The target is a DUF4031 domain-containing protein from Pseudomonadota.

Target sequence: MTVYVDNEQIQWRGKLWCHMVADTLPELHEFAQKLGLRRSWFQDHGQYWHYDITVSKRNMALALGAVPGDKRTIVTCAKKLKEEN

Starting antibody Fv, with heavy (HC) and light (LC) chains each numbered sequentially: VH: DVQLQESGPSLVKPSQTLSLTCSVTGDSISDGYWSWIRKFPGNRLEYMGYVWGDGTAYYNPSLKSRISITRDTSKNQYYLDLNSVTTEDTATYYCANETFEYWGQGTLVTVSA VL: DIVLTQSPATLSVTPGNSVSLSCRASQSVEKKLHWYQQKSHESPRLLIKYAKKLVSGIPSRFSGSGSGTDFTLSINSVETEDFGMYFCQQSYSDLDTFGGGTKLEIK

Here is the predicted structure of the unmutated complex.
């Protein structure tokens, strides 16, 4: 029931990026759709499944009810998303 | 389905500006970034650069002084301008989306006197 | 620039046999290495993304492996429609780069 965002602000391709995860994959994709995220920003090629989101989309996510997540929460959720899907 | 299509002249004289349009259907160019790639005779591919929907652009350093990539979100089009061309700019030019999953058909541009 | 070196430059194969194509990066690109097929007079076609993830609609006889600097595209039981050029591409740096290609041709 909870969507988490970090604040890593990693520079890539002219933007600053953060990570977004959720408790379940359906919740994550549904929330991403509400944000207007491109599905290609979903990263499922490693151990940590997540969306990469720009800082502007992070701000929108917080306004829509996402919660700031610490590194442990982000990593735990991202691994669980892969393991359960 | 997403479709991209290049348009523009097939023949350009040396020292002129090469100008191409990419028309996008099935997706909005307002988000993400949109690319130009070219293929030289001999099958060498070169990434030229991209533009984000908000106008932020990146250019291959080898082209930086000659290239401009812009967009018009109301027409769902983005553009390539390459100044001061030489015969070494003869290539097939492609537009592509950010994942390179969708490419235009390519347009051959010949630079010749 | 990250240089991608593909080998061999040309690979001749009889349909039904299997082949492997190599791509080596000048520095680690982690798993951000992608594979394309390009036939004469066509646009590149994405086959494999992130080293090993098969793109939807691509036949399962294509597979990818590797991480870091050494990557392989494998085609199990080559079919006649598989002949053409194959390119690797990295998206690790801000500047995408492509390998020089491997031509797969009928023996």
């Amino acid at each position: 029931m909870t969507v988490y965002v970090d604040n890593e602000q990693i520079q890539w391709r002219g933007k600053l990026w953060c990570h977004m995860v959720a408790d379940t994959l359906p919740e994550l994709h549904e929330f991403a759709q509400k944000l207007g995220l491109r599905r290609s920003w979903f990263q499922d090629h490693g151990q940590y499944w997540h969306y990469d989101i720009t800082v502007s989309k992070r701000n929108m996510a917080l306004a829509l009810g996402a919660v700031p997540g610490d590194k442990r929460t982000i990593v735990t959720c991202a691994k669980k998303l892969k393991e359960e899907n | 389905d997403v479709q991209l299509q290049e348009s523009g002249p097939s023949l350009v004289k040396p020292s002129q500006t090469l100008s191409l349009t990419c028309s996008v259907t099935g997706d909005s160019i307002s988000d993400g970034y949109w690319s130009w790639i070219r293929k030289f005779p001999g099958n060498r591919l070169e990434y030229m650069g991209y533009v984000w929907g908000d106008g932020t652009a990146y250019y291959n350093p080898s082209l930086k002084s000659r290239i401009s990539i812009t967009r018009d979100t109301s027409k769902n089009q983005y553009y390539l301008d390459l100044n001061s061309v030489t015969t070494e700019d003869t290539a097939t030019y492609y537009c592509a989306n950010e994942t390179f999953e969708y490419w235009g058909q390519g347009t051959l541009v010949t630079v010749s006197a | 620039d990250i240089v991608l070196t593909q080998s061999p430059a040309t690979l001749s194969v009889t349909p039904g046999n299997s082949v492997s194509l190599s791509c080596r990066a000048s520095q680690s690109v982690e798993k951000k290495l992608h594979w394309y097929q390009q036939k004469s007079h066509e646009s590149p076609r994405l086959l494999i993304k992130y080293a090993k993830k098969l793109v939807s609609g691509i036949p399962s006889r294509f597979s990818g492996s590797g991480s870091g600097t050494d990557f392989t595209l494998s085609i199990n039981s080559v079919e006649t429609e598989d002949f053409g050029m194959y390119f690797c591409q990295q998206s690790y740096s801000d500047l995408d780069t492509f390998g020089g290609g491997t031509k797969l041709e009928i023996k």

All structures and binding changes here are computed predictions, not laboratory measurements.

## Round 1: LC 94

Is LC D94L bad news for binding?

Prediction: Yes, binding drops sharply, so the starting design remains the template, the best design so far. LC Asp94 in CDR-L3 hydrogen-bonds to the backbone of target Arg13. Leucine's side chain cannot, which may explain why the variant finds no reliable binding position.

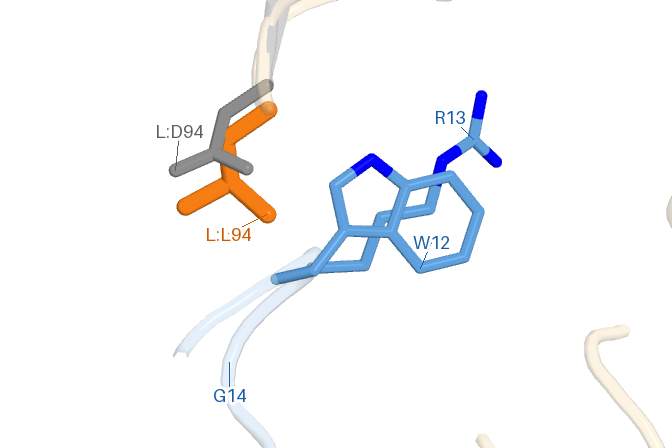
LC D94L near target Trp12, Arg13 and Gly14, with the old side chain gray, the new one orange and the target's residues blue. The close-ups each come from a single predicted structure, whose polar contacts are dashed; the text goes by what most predictions agree on, which may be fewer bonds.

## Round 2: HC 31

Does HC D31W hurt binding?

Prediction: Yes, severely, and it is dropped. HC Asp31 in CDR-H1 hydrogen-bonds through its backbone to target Arg38. Tryptophan keeps that backbone, so this contact alone does not explain why the variant cannot be placed with confidence.

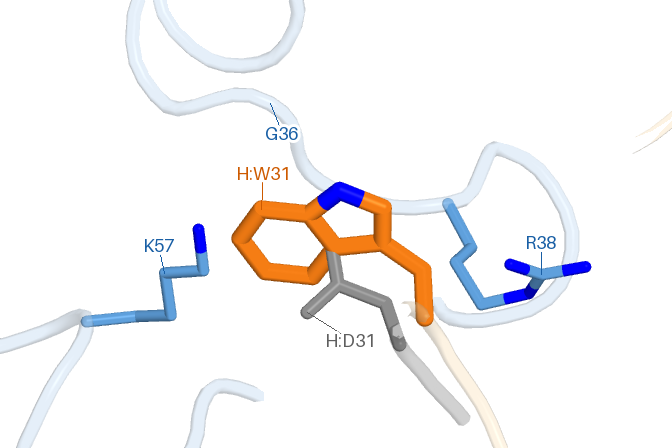
HC D31W, laid onto the template's pose, near target Gly36, Arg38 and Lys57.

## Round 3: HC 28, 33, 54 and LC 50

Do HC S28F/Y33V/D54L and LC Y50L affect binding?

Prediction: They seem to: binding weakens greatly, no dependable complex emerges, and the template stays. HC Ser28 only grazes target Arg38, but the others have more to lose. HC Tyr33 packs against target Trp12 and Arg13 and hydrogen-bonds to the latter, HC Asp54 pairs with target Lys15, and LC Tyr50 rests on target His45. No single substitution can be blamed.

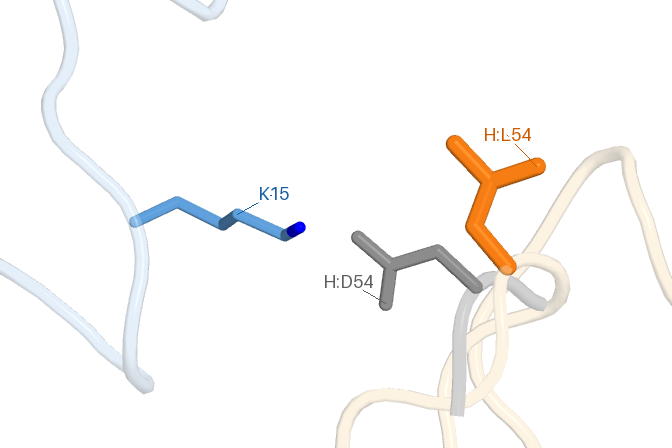
HC D54L, laid onto the template's pose, near target Lys15.

## Round 4: LC 53

Would the LC K53R variant lose its grip?

Prediction: No, its grip stays about the same, and the template is unchanged. Arginine preserves this CDR-L2 position's salt bridge with target Asp44 and adds a hydrogen bond to that residue's backbone, while HC Tyr33 loses its packing on target Trp12. Either positive side chain appears to serve.

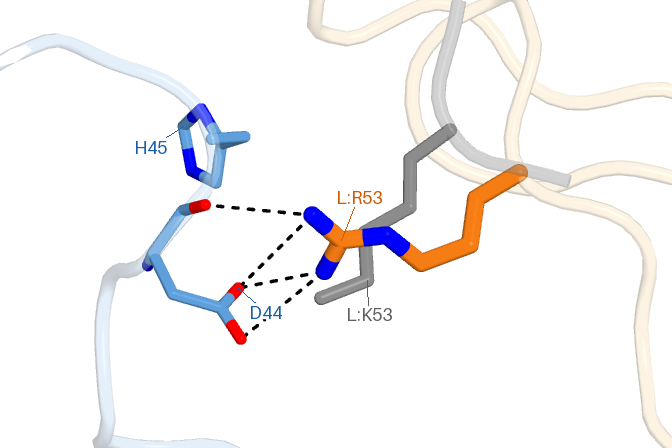
LC K53R near target Asp44 and His45.

## Round 5: HC 99 and LC 91, 92

Do HC T99H and LC S91D/Y92K compromise binding?

Prediction: No, they strengthen it, giving a new template. All three original residues scarcely touch the target. Now HC His99 and LC Asp91 pack against target Trp12, and Asp91 adds a hydrogen bond from its backbone, while LC Lys92 stays peripheral. HC Trp52 gains packing on target Arg13 as HC Tyr33 loses its hydrogen bond there. Enclosing Trp12 plausibly helps, though the credit is shared.

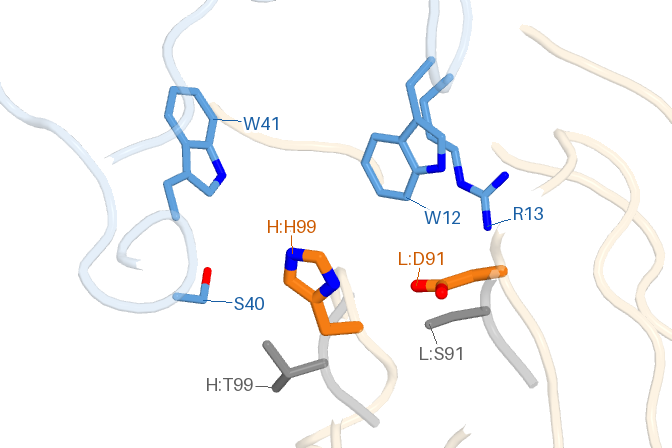
LC S91D and HC T99H near target Trp12, Arg13, Ser40 and Trp41.

## Round 6: LC 32

Can I order LC K32R without worrying about losing binding?

Prediction: Yes, binding should hold steady, though the template is not replaced. In CDR-L1, lysine merely brushes target Trp12, whereas arginine, whose flat tip suits aromatic rings, packs against it. LC Lys53 also settles against target His45, but the added contacts bring no clear gain.

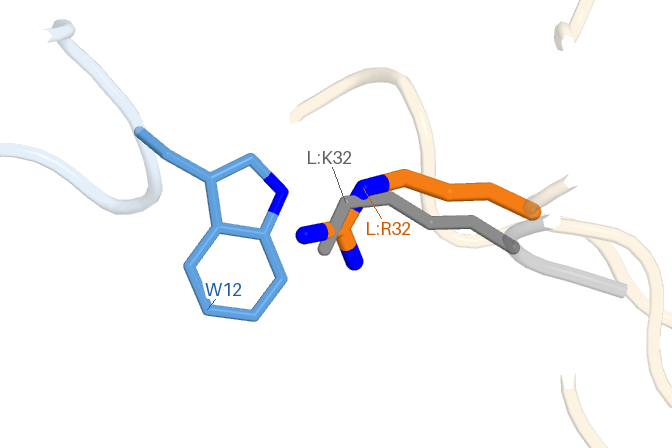
LC K32R near target Trp12.

## Round 7: HC 54

Is HC D54Q bad news for binding?

Prediction: Yes, very bad news, and it is set aside. HC Asp54 in CDR-H2 forms a salt bridge with target Lys15. Glutamine is polar but longer and uncharged, and the variant has no convincing binding position, suggesting that the charge pair matters.

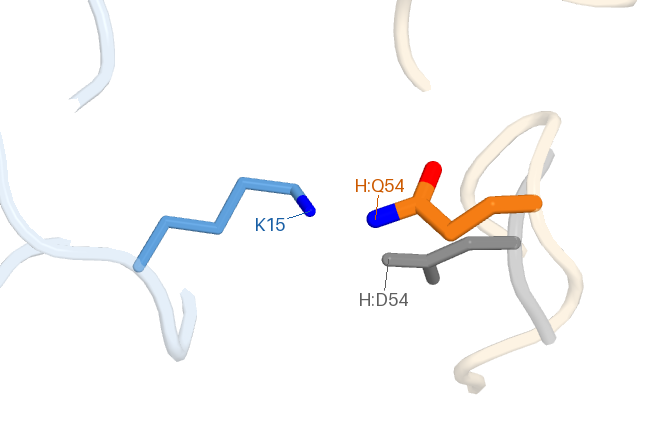
HC D54Q near target Lys15.

## Round 8: HC 52

Does HC W52D hurt binding?

Prediction: Yes, badly, so tryptophan stays. HC Trp52 hydrogen-bonds to the backbone of target Arg13 and packs against target Arg13, Lys15, Trp17 and Trp41. Aspartate is probably too small and polar to cover this surface, and no reliable complex forms.

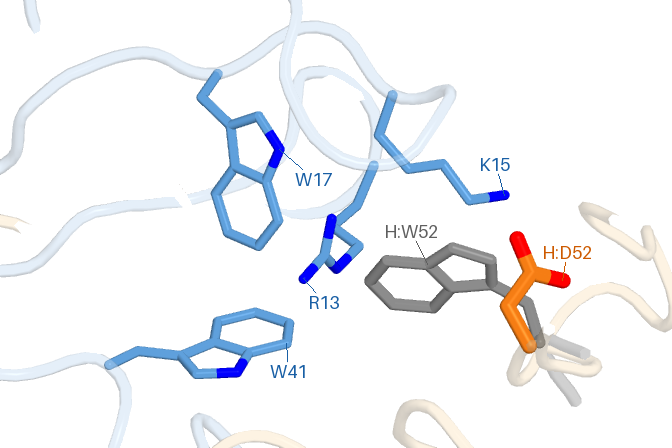
HC W52D, laid onto the template's pose, near target Arg13, Lys15, Trp17 and Trp41.

## Round 9: HC 33

Does HC Y33D affect binding?

Prediction: It seems to: binding weakens greatly, and the template stands. Aspartate trades packing on target Trp12 and Arg13 for a salt bridge with Arg13. HC Asp31 also pairs with target Lys57, and HC Tyr47 hydrogen-bonds to Arg13. However, Arg13 loses HC Trp52's packing and its bonds to the backbones of LC Ser93 and Asp94. New charge pairs apparently cannot replace the ring and the arrangement it supports.

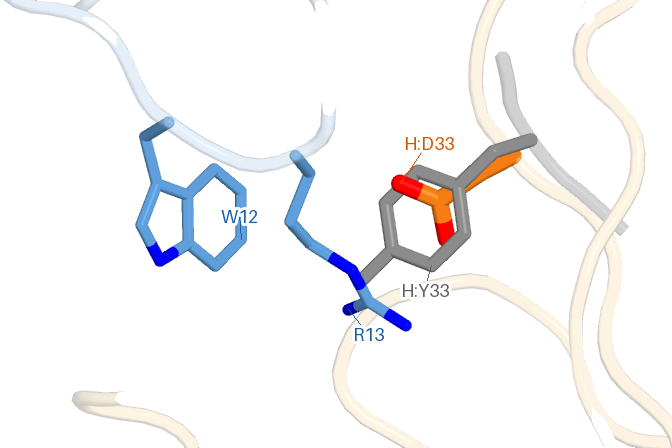
HC Y33D near target Trp12 and Arg13.

## Round 10: HC 27, 33 and LC 50, 96

Would a variant with HC D27E/Y33H and LC Y50L/D96Y lose its grip?

Prediction: Yes, its grip loosens drastically, leaving its placement uncertain, and it is discarded. The substitutions lengthen the acid paired with target Arg38 (HC 27), shrink the ring against target Trp12 and Arg13 (HC 33), remove the ring against target His45 (LC 50) and remove a charge paired with Arg13 (LC 96). Their effects cannot be separated.

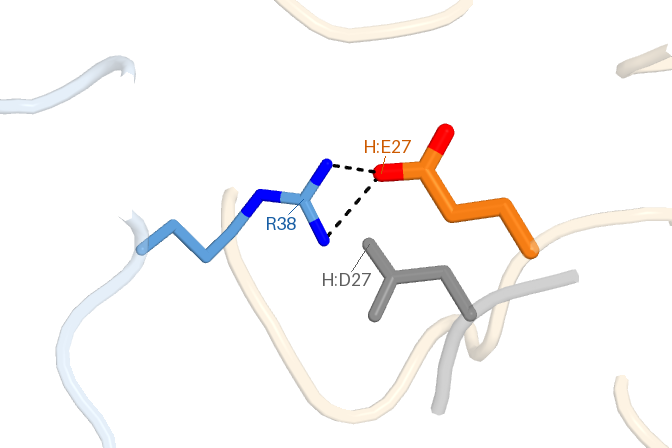
HC D27E near target Arg38.

## Round 11: LC 53, 92, 94

Does LC K53N/K92V/D94E compromise binding?

Prediction: Yes, binding is weaker, and none is kept. LC Asn53 gives up the salt bridge with target Asp44 for packing and a hydrogen bond at target His45, while LC Val92 remains marginal. LC Glu94 reaches the backbone of target Gly14 but loses aspartate's salt bridge with target Arg13, which also loses contacts with HC Trp52 and LC Ser93. The loosened hold on Arg13 may contribute.

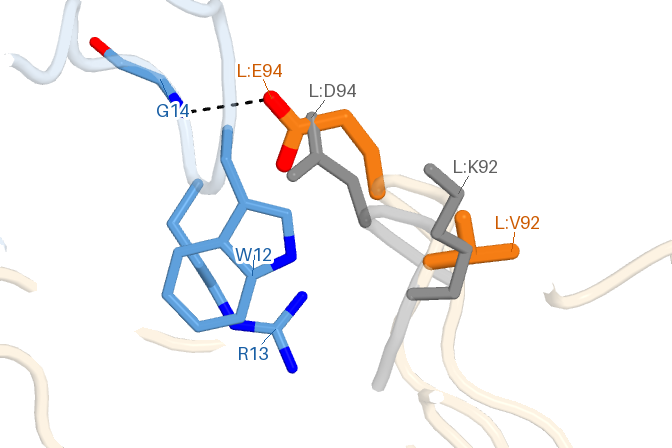
LC D94E/K92V near target Trp12, Arg13 and Gly14.

## Round 12: LC 93

Can I order LC S93T without risking binding?

Prediction: Yes, binding should improve, and this becomes the template. Both residues hydrogen-bond to target Arg13 through their backbone. LC Asp94 gains packing on Arg13 as HC Trp52 loses it, and LC Lys53 gains packing on target His45. The effect looks indirect, perhaps because branched threonine steadies the loop.

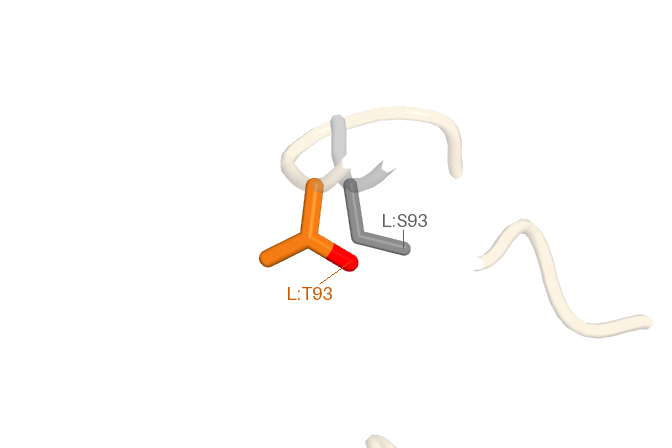
LC S93T, with no target residue close enough to be drawn.

## Round 13: HC 28, 33, 56 and LC 32

Are HC S28T/Y33W/T56L and LC K32R bad news for binding?

Prediction: No, they are good news, and all four enter the template. HC Trp33 keeps the packing on target Trp12 and Arg13 and extends it to target Trp17. HC Leu56 lies against target Gly14 and Lys15, which threonine hardly reached. LC Arg32 packs on Trp12, and HC Thr28 stays peripheral. HC His99 loses contact with Trp12, and LC Lys53 loses its salt bridge with target Asp44. Since K32R alone changed little, the broader HC packing is a plausible, though unisolated, cause.

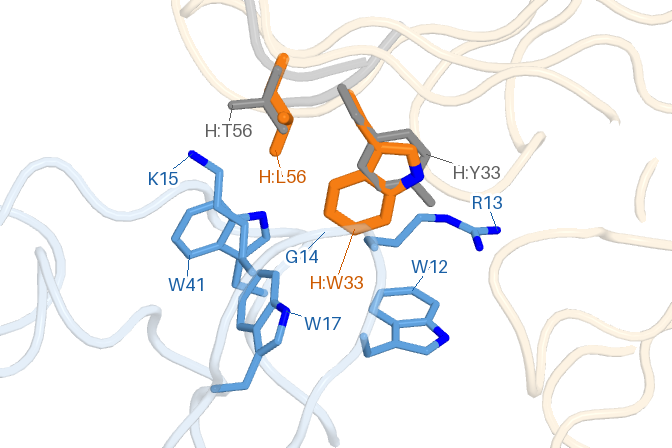
HC Y33W/T56L near target Trp12, Arg13, Gly14, Lys15, Trp17 and Trp41.

## Round 14: HC 31 and LC 50, 91

Do HC D31N and LC Y50S/D91Q hurt binding?

Prediction: Yes, heavily, and the template is retained. HC Asp31 packs on target Arg38, LC Tyr50 on target His45, and LC Asp91 on target Trp12. Removing two charges and a ring leaves no trustworthy pose, so the individual costs are unknown.

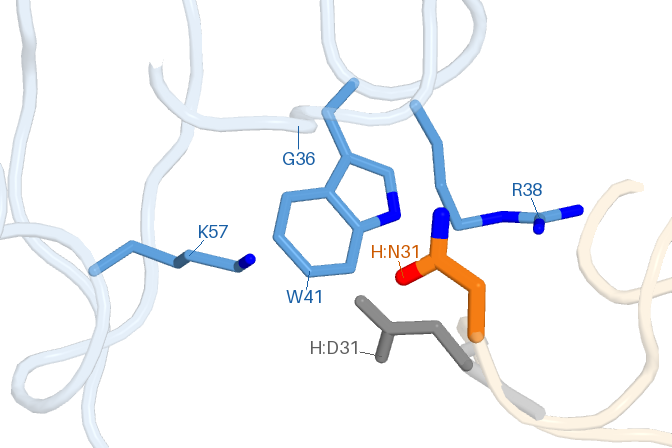
HC D31N, laid onto the template's pose, near target Gly36, Arg38, Trp41 and Lys57.

## Round 15: HC 52 and LC 53, 91

Do HC W52L and LC K53D/D91S affect binding?

Prediction: They seem to: binding falls steeply, no clear pose emerges, and they are dropped. Leucine lacks HC Trp52's broad ring and its hydrogen bond to target Arg13. LC Asp53 puts a negative charge near target Asp44, and LC Ser91 restores a residue that hardly touched target Trp12. Any of these could contribute.

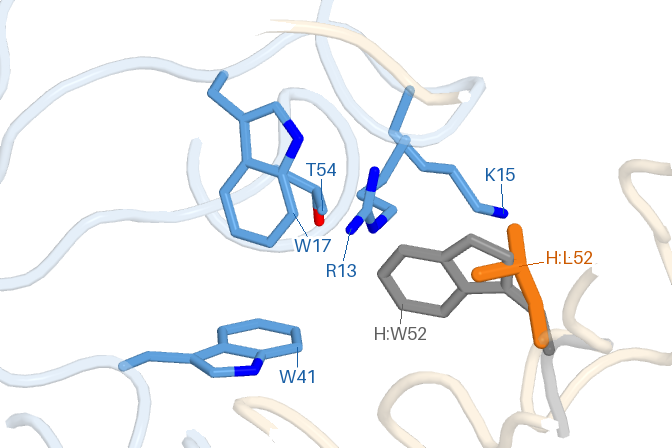
HC W52L, laid onto the template's pose, near target Arg13, Lys15, Trp17, Trp41 and Thr54.

## Round 16: HC 31, 98 and LC 53

Would a variant with HC D31F/E98Y and LC K53N lose its grip?

Prediction: Yes, its grip loosens, and the template stays. HC Phe31 spreads across target Leu37, Arg38, Trp41 and Lys57, and HC Trp33 and His99 gain packing on Trp41. HC Tyr98 packs on Arg38 and Trp41, but forfeits glutamate's salt bridge with Arg38 and hydrogen bonds to target Ser40 and Trp41. LC Asn53 loses the bond to target Asp44's backbone. The extra packing apparently fails to repay these polar losses.

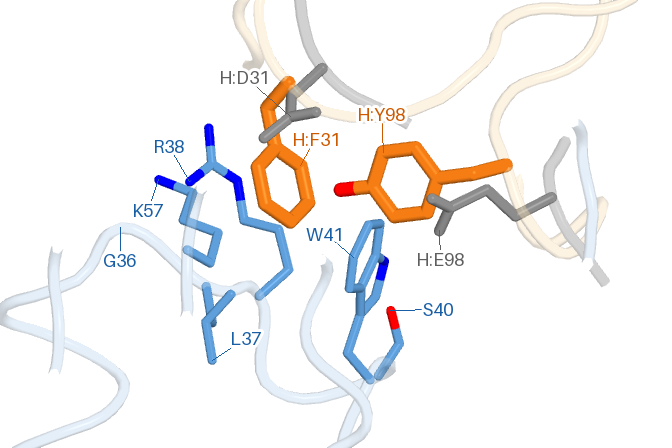
HC D31F/E98Y near target Gly36, Leu37, Arg38, Ser40, Trp41 and Lys57.

## What the predictions favor

The best design comes from round 13 and carries HC S28T/Y33W/T56L/T99H and LC K32R/S91D/Y92K/S93T. It is predicted to bind far better than the starting design, with moderate confidence in the modelled interface.

Final sequence: VH: DVQLQESGPSLVKPSQTLSLTCSVTGDTISDGWWSWIRKFPGNRLEYMGYVWGDGLAYYNPSLKSRISITRDTSKNQYYLDLNSVTTEDTATYYCANEHFEYWGQGTLVTVSA VL: DIVLTQSPATLSVTPGNSVSLSCRASQSVEKRLHWYQQKSHESPRLLIKYAKKLVSGIPSRFSGSGSGTDFTLSINSVETEDFGMYFCQQDKTDLDTFGGGTKLEIK

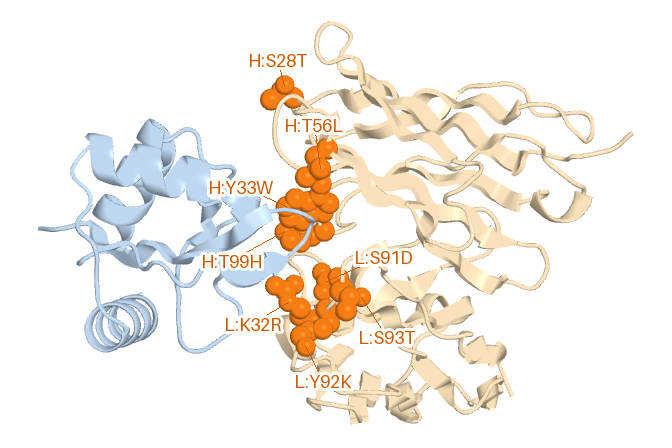
The final complex, with the target pale blue, the binder pale orange and side chains that differ from the start as orange spheres.

The predictions favor surrounding the target's Trp12 to Trp17 segment. Large aromatics at HC 33 and 52 cover it, with HC Tyr50 and Leu56 alongside and LC Arg32 and Asp91 against Trp12. Target Arg13 is held by aspartates at LC 94 and 96 and by the backbone of LC 93, where threonine is preferred. Target Lys15 calls for aspartate at HC 54.

Around target Arg38, the favored design keeps HC Asp27, Asp31 and Glu98, the last also bonding to target Ser40 and Trp41. At target Asp44 and His45, it uses LC Tyr50 and a positive side chain at LC 53, though some of these preferences rest only on combined substitutions.

The predictions argue against trading the central rings for small acids, or replacing HC Asp31, HC Asp54 or LC Asp94 with uncharged residues. They favor adding packing around the segment while leaving those acids in place.